# Mutations of an antibody Fv against a Gordonia DUF3263 protein

The target is a DUF3263 domain-containing protein from *Gordonia*.

Target sequence: MVAFAQRWYRYGGGDPSDIMIEFGLSERDYFLRLRDALGDHQGLDPQTAADIAAVVARRLDELGPRTDGESLSRAASA

Starting Fv: VH: EVKLEESGGGLVQPGGSMKLSCAASGFTFSSYWMDWVRQSPEKGLEWVAEIKTKSNNYATNYAESVKGRFTISRDDSRSVVYLQMNNLKPEDTGIYYCTGYLFKYWGQGTTLTVSS VL: DIVLTQSPASLAVSLGQRATISCRASESVSVLGIDLLNWFQQKAGQPPKFLIYAASKLQSGVPARFSGSGSGTDFSLIIHPVEEDDTAVYFCQQILKPPSTFGGGTKLEIK

Computed backbone of the complex, before any changes:
């Protein structure tokens, strides 16, 4: 997840279709897991981590609150 | 519709000062890094400055040619980005563009002329 | 700074033919397998218009006759078939290493 974010954060953090292909996750669940992974990641440059965290915050804000009944997606093609 | 509108350009003497503004609408302005890019016949397109978001503590970066003379700032409540330009030089002459949403959207530009 | 060198400086292409514009970077603009290179179109009296990102991905609303190719240091913008509306100057941009830099531009004319 962190390597994918390092590739794509300058372009907005990744398209939902690419996220589904790579991880089998919904857009929301990917960014929630990425947020947690950033908190634990060793060796990531602090400026890069801050930039990725800003992208995560934006993407989650654009999605709005999680509704009841939403769940993690499973990989469709991996 | 995303819209960026620059203002504040004009004619100024060398050593003078000018403040540019860029009003933004049609997107969540506070969530996006904002940049100024200038264009001249001599140097083409030249990145000038960036300002990041609250999540980045509003970190700023400047081109070496303007460092110490120019200050980028933003007002998220008004959706405006500014460029304060001090100690202006003839080589600062050009069209100044406000750009955002990761360089996807650009304003029409405002012209700065630094000449005696 | 990463220098982007575009060639040719200008070209004239017949309507319906192929235009190829080159951009060469002084060092790699790749990170983890992704090329951080953009292409813009600028028509007279207008700001740059975002066309292509990540070397080859089309921005939404850009016609499929535009394509990008290349990797690392050598990149191309390809327009096929060329239409009258394509008369413009085209710029490449790298966003990997601050300061972000632009190529010198390539003027496309329809003959």
């Amino acid at each position: 997840m962190v390597a994918f974010a390092q590739r794509w954060y300058r372009y907005g953090g990744g398209d939902p279709s690419d996220i589904m292909i790579e991880f089998g996750l919904s857009e929301r669940d990917y960014f929630l897991r990425l947020r947690d992974a950033l908190g634990d990641h060793q060796g990531l440059d602090p400026q890069t981590a801050a930039d990725i965290a800003a992208v995560v915050a934006r993407r989650l804000d654009e999605l709005g609150p999680r509704t009841d009944g939403e769940s993690l997606s499973r990989a469709a093609s991996a | 519709e995303v819209k960026l509108e620059e203002s504040g350009g004009g004619l100024v003497q060398p050593g003078g000062s000018m403040k540019l503004s860029c009003a933004a609408s049609g997107f969540t302005f506070s969530s996006y890094w904002m940049d100024w890019v200038r264009q001249s016949p001599e140097k083409g397109l030249e990145w000038v400055a960036e300002i990041k978001t609250k999540s980045n503590n509003y970190a700023t970066n400047y081109a070496e040619s303007v460092k110490g003379r120019f200050t980028i700032s933003r007002d998220d409540s008004r959706s405006v980005v500014y460029l304060q330009m001090n100690n202006l030089k003839p080589e600062d002459t050009g069209i100044y563009y406000c750009t955002g949403y990761l360089f996807k959207y650009w304003g029409q530009g405002t012209t700065l002329t630094v000449s005696s | 700074d990463i220098v982007l060198t575009q060639s040719p400086a200008s070209l004239a292409v017949s309507l319906g033919q192929r235009a190829t514009i080159s951009c060469r970077a002084s060092e790699s603009v790749s990170v983890l397998g992704i090329d951080l290179l953009n292409w813009f179109q600028q028509k007279a009296g207008q700001p740059p218009k975002f066309l292509i990102y990540a070397a080859s991905k089309l921005q939404s609303g850009v016609p499929a006759r535009f394509s990008g190719s290349g990797s690392g240091t050598d990149f191309s913008l390809i327009i096929h078939p060329v239409e009258e509306d394509d008369t413009a100057v085209y710029f490449c941009q790298q966003i990997l290493k601050p300061p972000s830099t632009f190529g010198g531009g390539t003027k496309l004319e329809i003959k």

All structures and changes in binding described here are predictions, not measurements.

## L:N38S

The mutation L:N38S is computed to be unfavorable. (H: and L: mark the antibody's heavy and light chains, target residues have no prefix, and each chain is numbered sequentially.) In the starting baseline, L:Asn38 of CDR-L1 lies against Tyr11 and hydrogen-bonds to it. The shorter serine may hold that ring less well, but the variant cannot be placed reliably on the target.

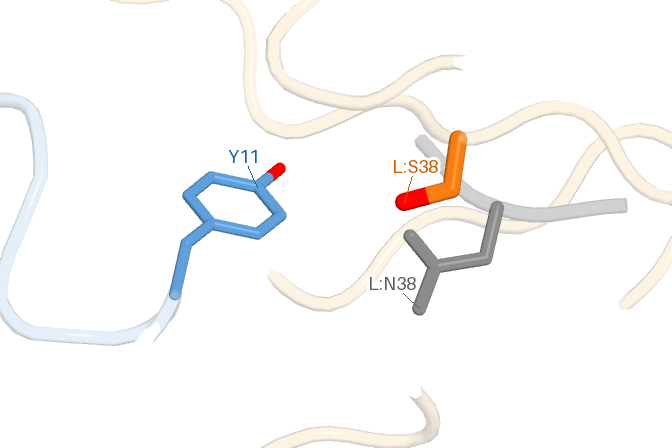
L:N38S beside Tyr11, with the old side chain gray, the new one orange and target residues blue. Only one of the repeated predictions is pictured each time, with dashes for its possible hydrogen bonds; some don't hold up in repeat predictions, and the text doesn't count them.

## L:S30N/L:K57E

L:S30N/L:K57E brings a large predicted loss. L:Ser30 has no consistent partner, whereas L:Lys57 of CDR-L2 rests on Trp8. The charge reversal is therefore the likelier cause, although the mutations are not separated and the modelled complex is uncertain.

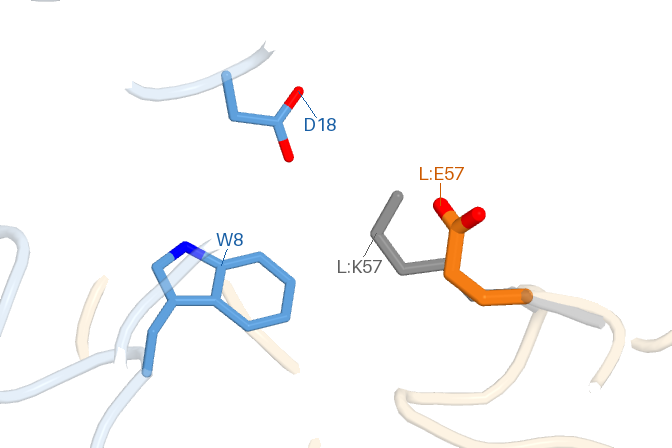
L:K57E near Trp8 and Asp18, with the variant overlaid on the baseline pose.

## H:L102P/L:N38S

H:L102P/L:N38S is superior by the score and becomes the baseline. In CDR-H3, H:Leu102 touches Arg10 and Tyr11, while proline keeps only Tyr11. L:Ser38 hydrogen-bonds to the same tyrosine. Elsewhere, H:Thr28 gains packing and a hydrogen bond with Asp61, and H:Trp33 reaches Ala54. Since L:N38S alone is unfavorable, proline makes the difference here, perhaps by shaping the loop so that the heavy chain seats better.

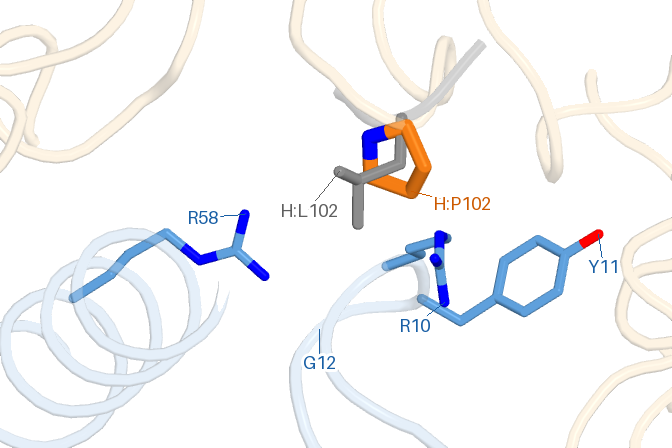
H:L102P with Arg10, Tyr11, Gly12 and Arg58.

## H:Y32E

H:Y32E gives a predicted loss. H:Tyr32 of CDR-H1 lies against Arg58 and Glu62 and hydrogen-bonds to the latter. Glutamate forms a salt bridge with Arg58 but puts negative charge beside Glu62, and H:Thr28 loses Asp61. Repulsion and lost packing appear to outweigh the new ion pair.

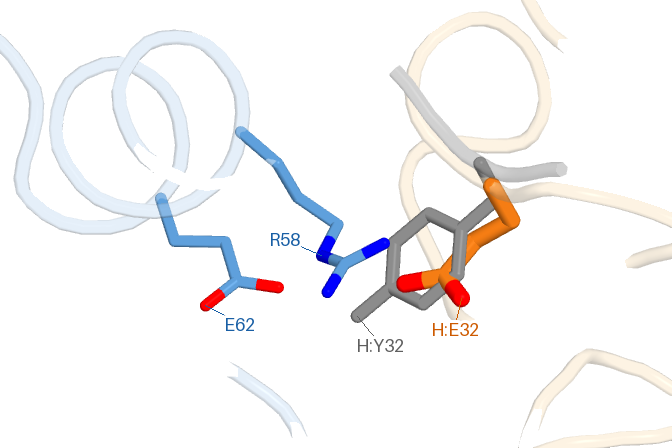
H:Y32E beside Arg58 and Glu62.

## H:P102L/L:L96Y

The variant H:P102L/L:L96Y is far inferior by the score. It removes the proline next to Tyr11 and enlarges a CDR-L3 residue that only grazes Arg10. No dependable pose emerges. Restoring the unfavorable pairing of H:Leu102 with L:Ser38 may explain the loss, so the tyrosine cannot be judged separately.

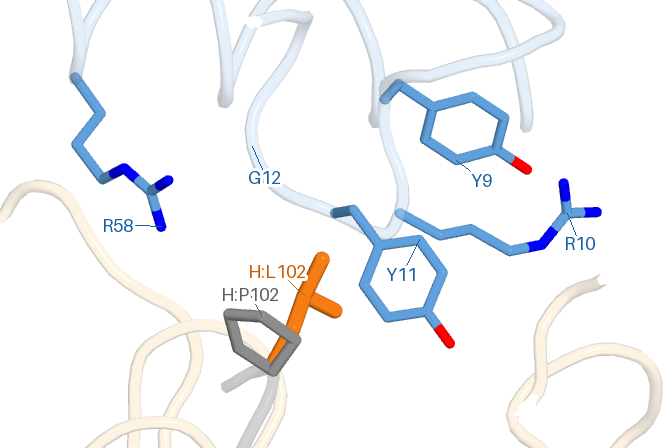
H:P102L near Arg10, Tyr11 and Arg58, with the variant overlaid on the baseline pose.

## H:S55P

H:S55P is computed to be favorable and is carried forward. H:Ser55 of CDR-H2 only brushes Ala50 and Ala54, whereas proline sits against Ala53 and Ala54. Its compact nonpolar ring plausibly suits the methyl groups on this helix, enough to offset the loss of H:Thr28 packing against Asp61.

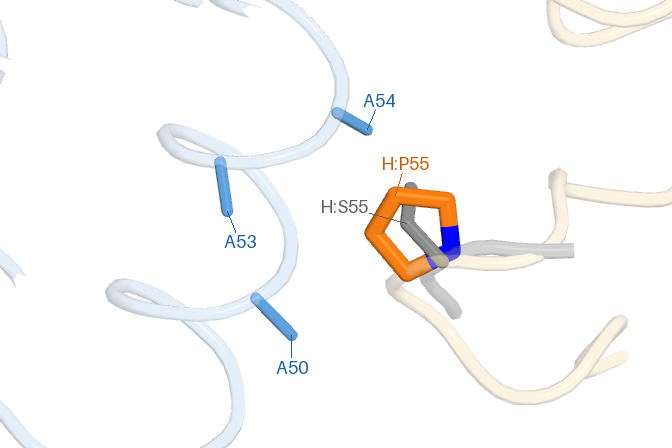
H:S55P with Ala50, Ala53 and Ala54.

## H:N56Y/H:Y101L

A large predicted loss follows H:N56Y/H:Y101L. H:Tyr56 keeps the asparagine's hydrogen bond to Asp51 and adds contact with Ala54. In CDR-H3, however, H:Tyr101 packs against Arg10 and bonds through its backbone to Arg58, and leucine does neither. The salt bridge from H:Lys52 to Asp51 also disappears, along with some neighboring packing on the alanines. Either mutation could contribute.

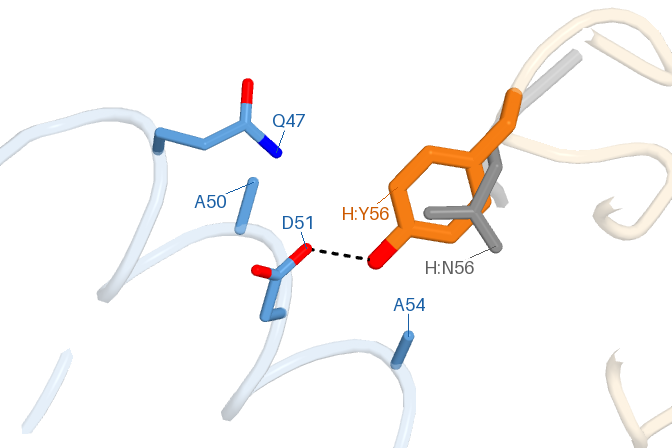
H:N56Y near Gln47, Ala50, Asp51 and Ala54, with the baseline binder overlaid on the new pose.

## L:L37M

L:L37M is about neutral by the score and is not kept. Leucine and methionine both hydrogen-bond to Tyr11 through the CDR-L1 main chain, which probably explains why exchanging these similar side chains matters little.

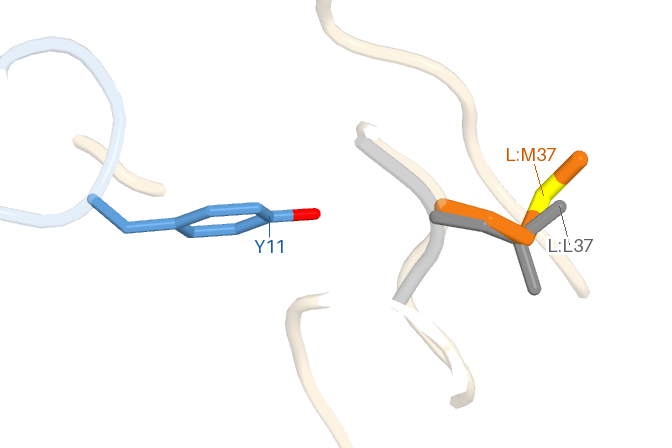
L:L37M beside Tyr11.

## L:Y53N

L:Y53N is computed to be strongly unfavorable. Although a framework residue, L:Tyr53 lies against Trp8 and Tyr11 and hydrogen-bonds to Asp15. Asparagine probably lacks the surface and reach to do both jobs, though its own contacts cannot be modelled with confidence.

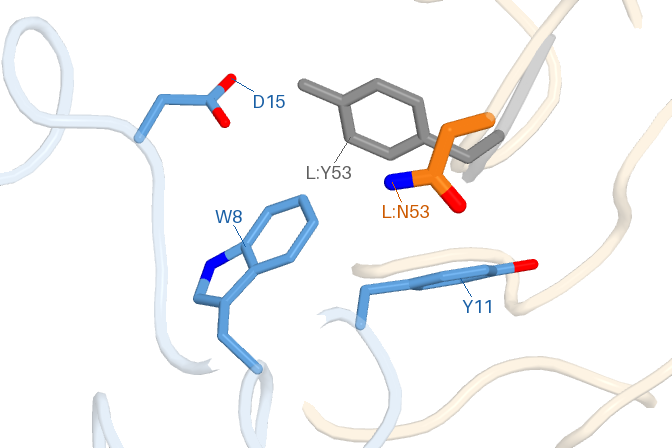
L:Y53N with Trp8, Tyr11 and Asp15, the variant overlaid on the baseline pose.

## H:Y101F

H:Y101F is inferior by the score. Phenylalanine preserves packing against Arg10, but the backbone hydrogen bond to Arg58 goes, as does the contact of H:Pro55 with Ala53. Neither involves the deleted hydroxyl directly, so its role may be to position the loop.

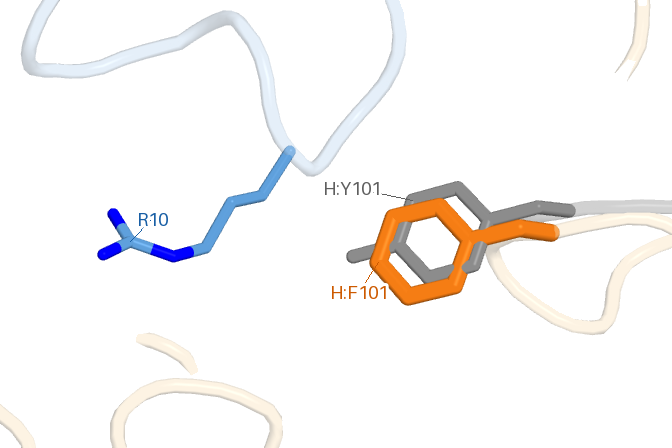
H:Y101F beside Arg10.

## H:Y101I

With H:Y101I, the predicted loss is large. Like leucine, isoleucine keeps no stable contact with the target. Other contacts shift: H:Trp33, for example, trades Ala54 for Tyr9, and H:Pro55 loses Ala53. A flat aromatic ring seems to suit Arg10 better than a branched aliphatic group.

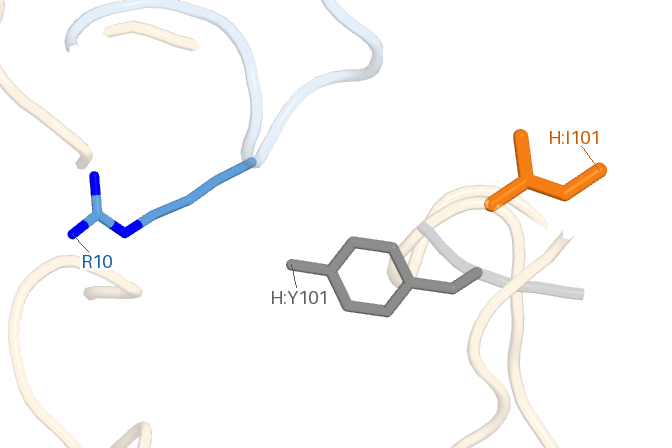
H:Y101I beside Arg10.

## H:P55S/L:K57E

H:P55S/L:K57E is far inferior by the score. It gives up the proline on Ala53 and Ala54, together with a lysine that in this baseline touches Trp8 and forms salt bridges with Asp15 and Asp18. Those aspartates would be expected to repel glutamate. Both mutations probably cost something, but the variant's placement is unreliable.

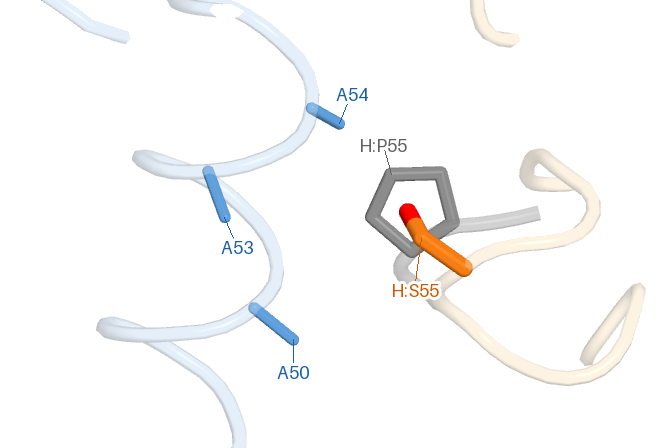
H:P55S near Ala50, Ala53 and Ala54, with the variant overlaid on the baseline pose.

## L:V31Q

L:V31Q yields a predicted gain and joins the baseline. L:Val31 of CDR-L1 scarcely reaches Arg10, while glutamine hydrogen-bonds to it. The benefit likely comes from a longer side chain whose amide oxygen can accept a bond from the guanidinium group.

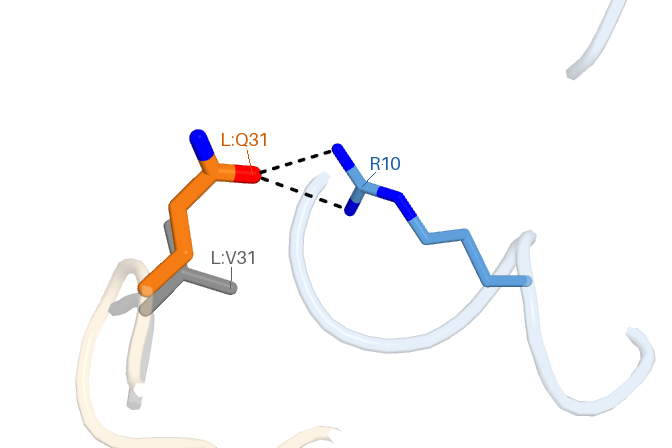
L:V31Q beside Arg10.

## L:K57Q

L:K57Q is computed to be unfavorable. Glutamine retains neither the lysine's packing against Trp8 nor its salt bridges to Asp15 and Asp18. Even a neutral replacement thus fares worse, suggesting that positive charge is useful here, in keeping with both glutamate-containing variants.

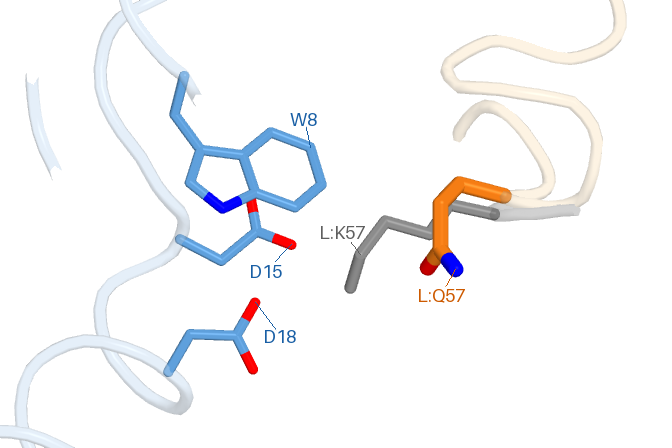
L:K57Q with Trp8, Asp15 and Asp18.

## H:S31L

H:S31L leaves predicted binding essentially unchanged, and the baseline stands. H:Ser31 of CDR-H1 touches only Arg58. Leucine spreads across Ala57, Arg58 and Asp61 and adds a backbone hydrogen bond to Arg58. Meanwhile H:Tyr101 loses its own bond to Arg58, and H:Tyr32 its packing against Glu62, so the changes appear to cancel.

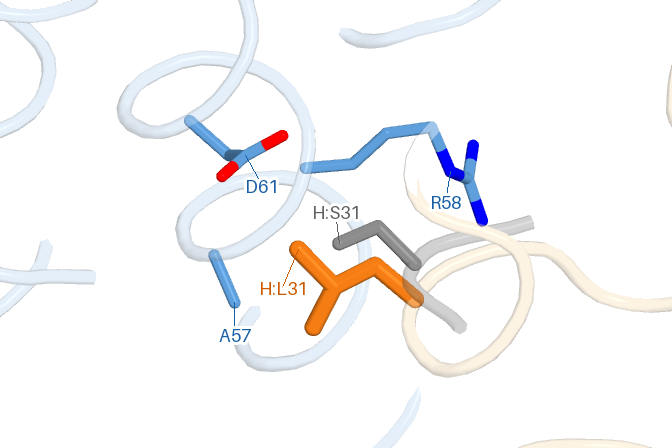
H:S31L with Ala57, Arg58 and Asp61.

## H:S31Y/H:P55S

H:S31Y/H:P55S produces a large predicted loss. H:Tyr31 also covers Ala57, Arg58 and Asp61, and H:Tyr32 again loses packing against Glu62. H:Ser55 lets go of Ala53 and only skims Ala54. Removing the favorable proline is a likely cause, though the bulky tyrosine may add to it.

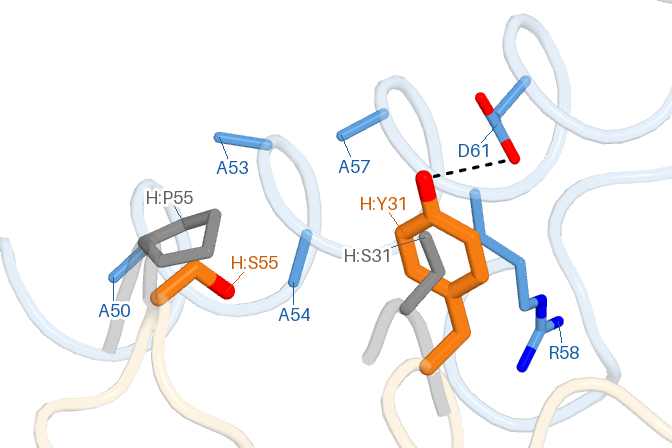
H:S31Y/H:P55S with Ala50, Ala53, Ala54, Ala57, Arg58 and Asp61.

## H:P55S/H:P102L

The double reversion H:P55S/H:P102L is computed to be strongly unfavorable. Serine holds Ala54 but not Ala53. H:Leu102 regains Arg10, while H:Tyr101 leaves that residue to lie against Gly12 and Arg58, losing its backbone hydrogen bond. Leucine may compete with the tyrosine for Arg10, but this variant cannot apportion the loss between the two sites.

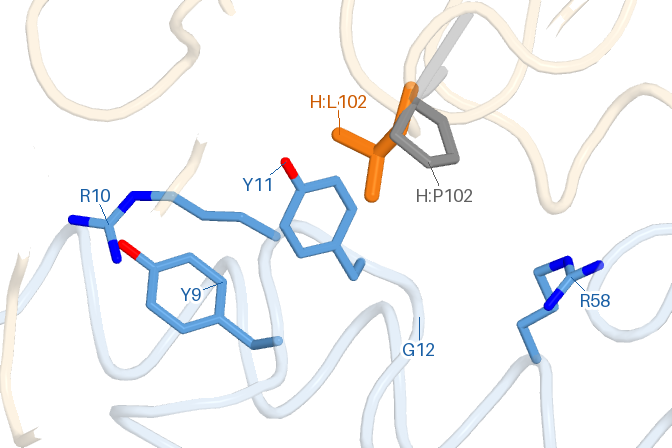
H:P102L with Tyr9, Arg10, Tyr11, Gly12 and Arg58.

## L:L32I/L:L37P

L:L32I/L:L37P is inferior by the score. Isoleucine loses the packing of L:Leu32 against Gln6 and Arg7, and proline loses the backbone bond of L:Leu37 to Tyr11. Although L:Ile34 gains contact with Tyr11, L:Gln31 and L:Ser38 lose their hydrogen bonds and L:Leu36 leaves Arg10. This suggests a distorted CDR-L1, which either proline or a β-branched residue could cause.

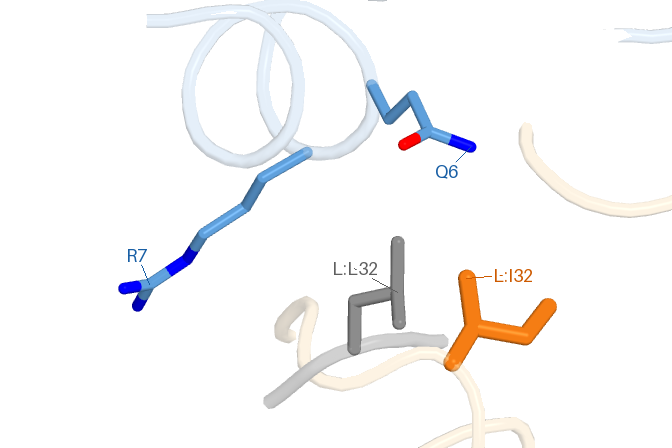
L:L32I beside Gln6 and Arg7.

## What the target asks of a binder

The best design carries H:S55P/H:L102P/L:V31Q/L:N38S and shows a large predicted gain over the start.

Final Fv: VH: EVKLEESGGGLVQPGGSMKLSCAASGFTFSSYWMDWVRQSPEKGLEWVAEIKTKPNNYATNYAESVKGRFTISRDDSRSVVYLQMNNLKPEDTGIYYCTGYPFKYWGQGTTLTVSS VL: DIVLTQSPASLAVSLGQRATISCRASESVSQLGIDLLSWFQQKAGQPPKFLIYAASKLQSGVPARFSGSGSGTDFSLIIHPVEEDDTAVYFCQQILKPPSTFGGGTKLEIK

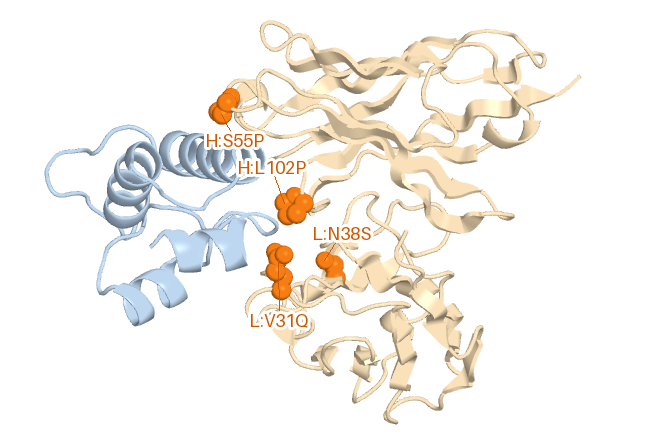
The final complex, with the target pale blue, the binder pale orange and side chains that differ from the start as orange spheres.

Around Trp8, Arg10 and Tyr11, the predictions favor nonpolar packing edged with hydrogen bonds. Arg10 is best served by the ring of H:Tyr101 and the amide of L:Gln31. Tyr11 is surrounded by H:Pro102, L:Leu36, L:Tyr53, L:Ala54 and L:Ile95, with bonds from L:Ser38 and the backbone of L:Leu37. The serine is favored only alongside H:Pro102. Nearby, Asp15 and Asp18 call for the positive charge of L:Lys57.

Along the helix from Ala50 to Glu62, the predictions favor compact H:Pro55 against the alanines and H:Tyr32 across Arg58 and Glu62, with H:Trp33, H:Lys52 and H:Asn56 retained around Asp51.

They disfavor acidic side chains next to the target's carboxylates, replacement of the interface tyrosines, reversion of the heavy-chain prolines and disruption of CDR-L1. Extra bulk at H:Ser31 offers no predicted advantage in the variants tried, apparently because its new contacts come at the expense of existing ones.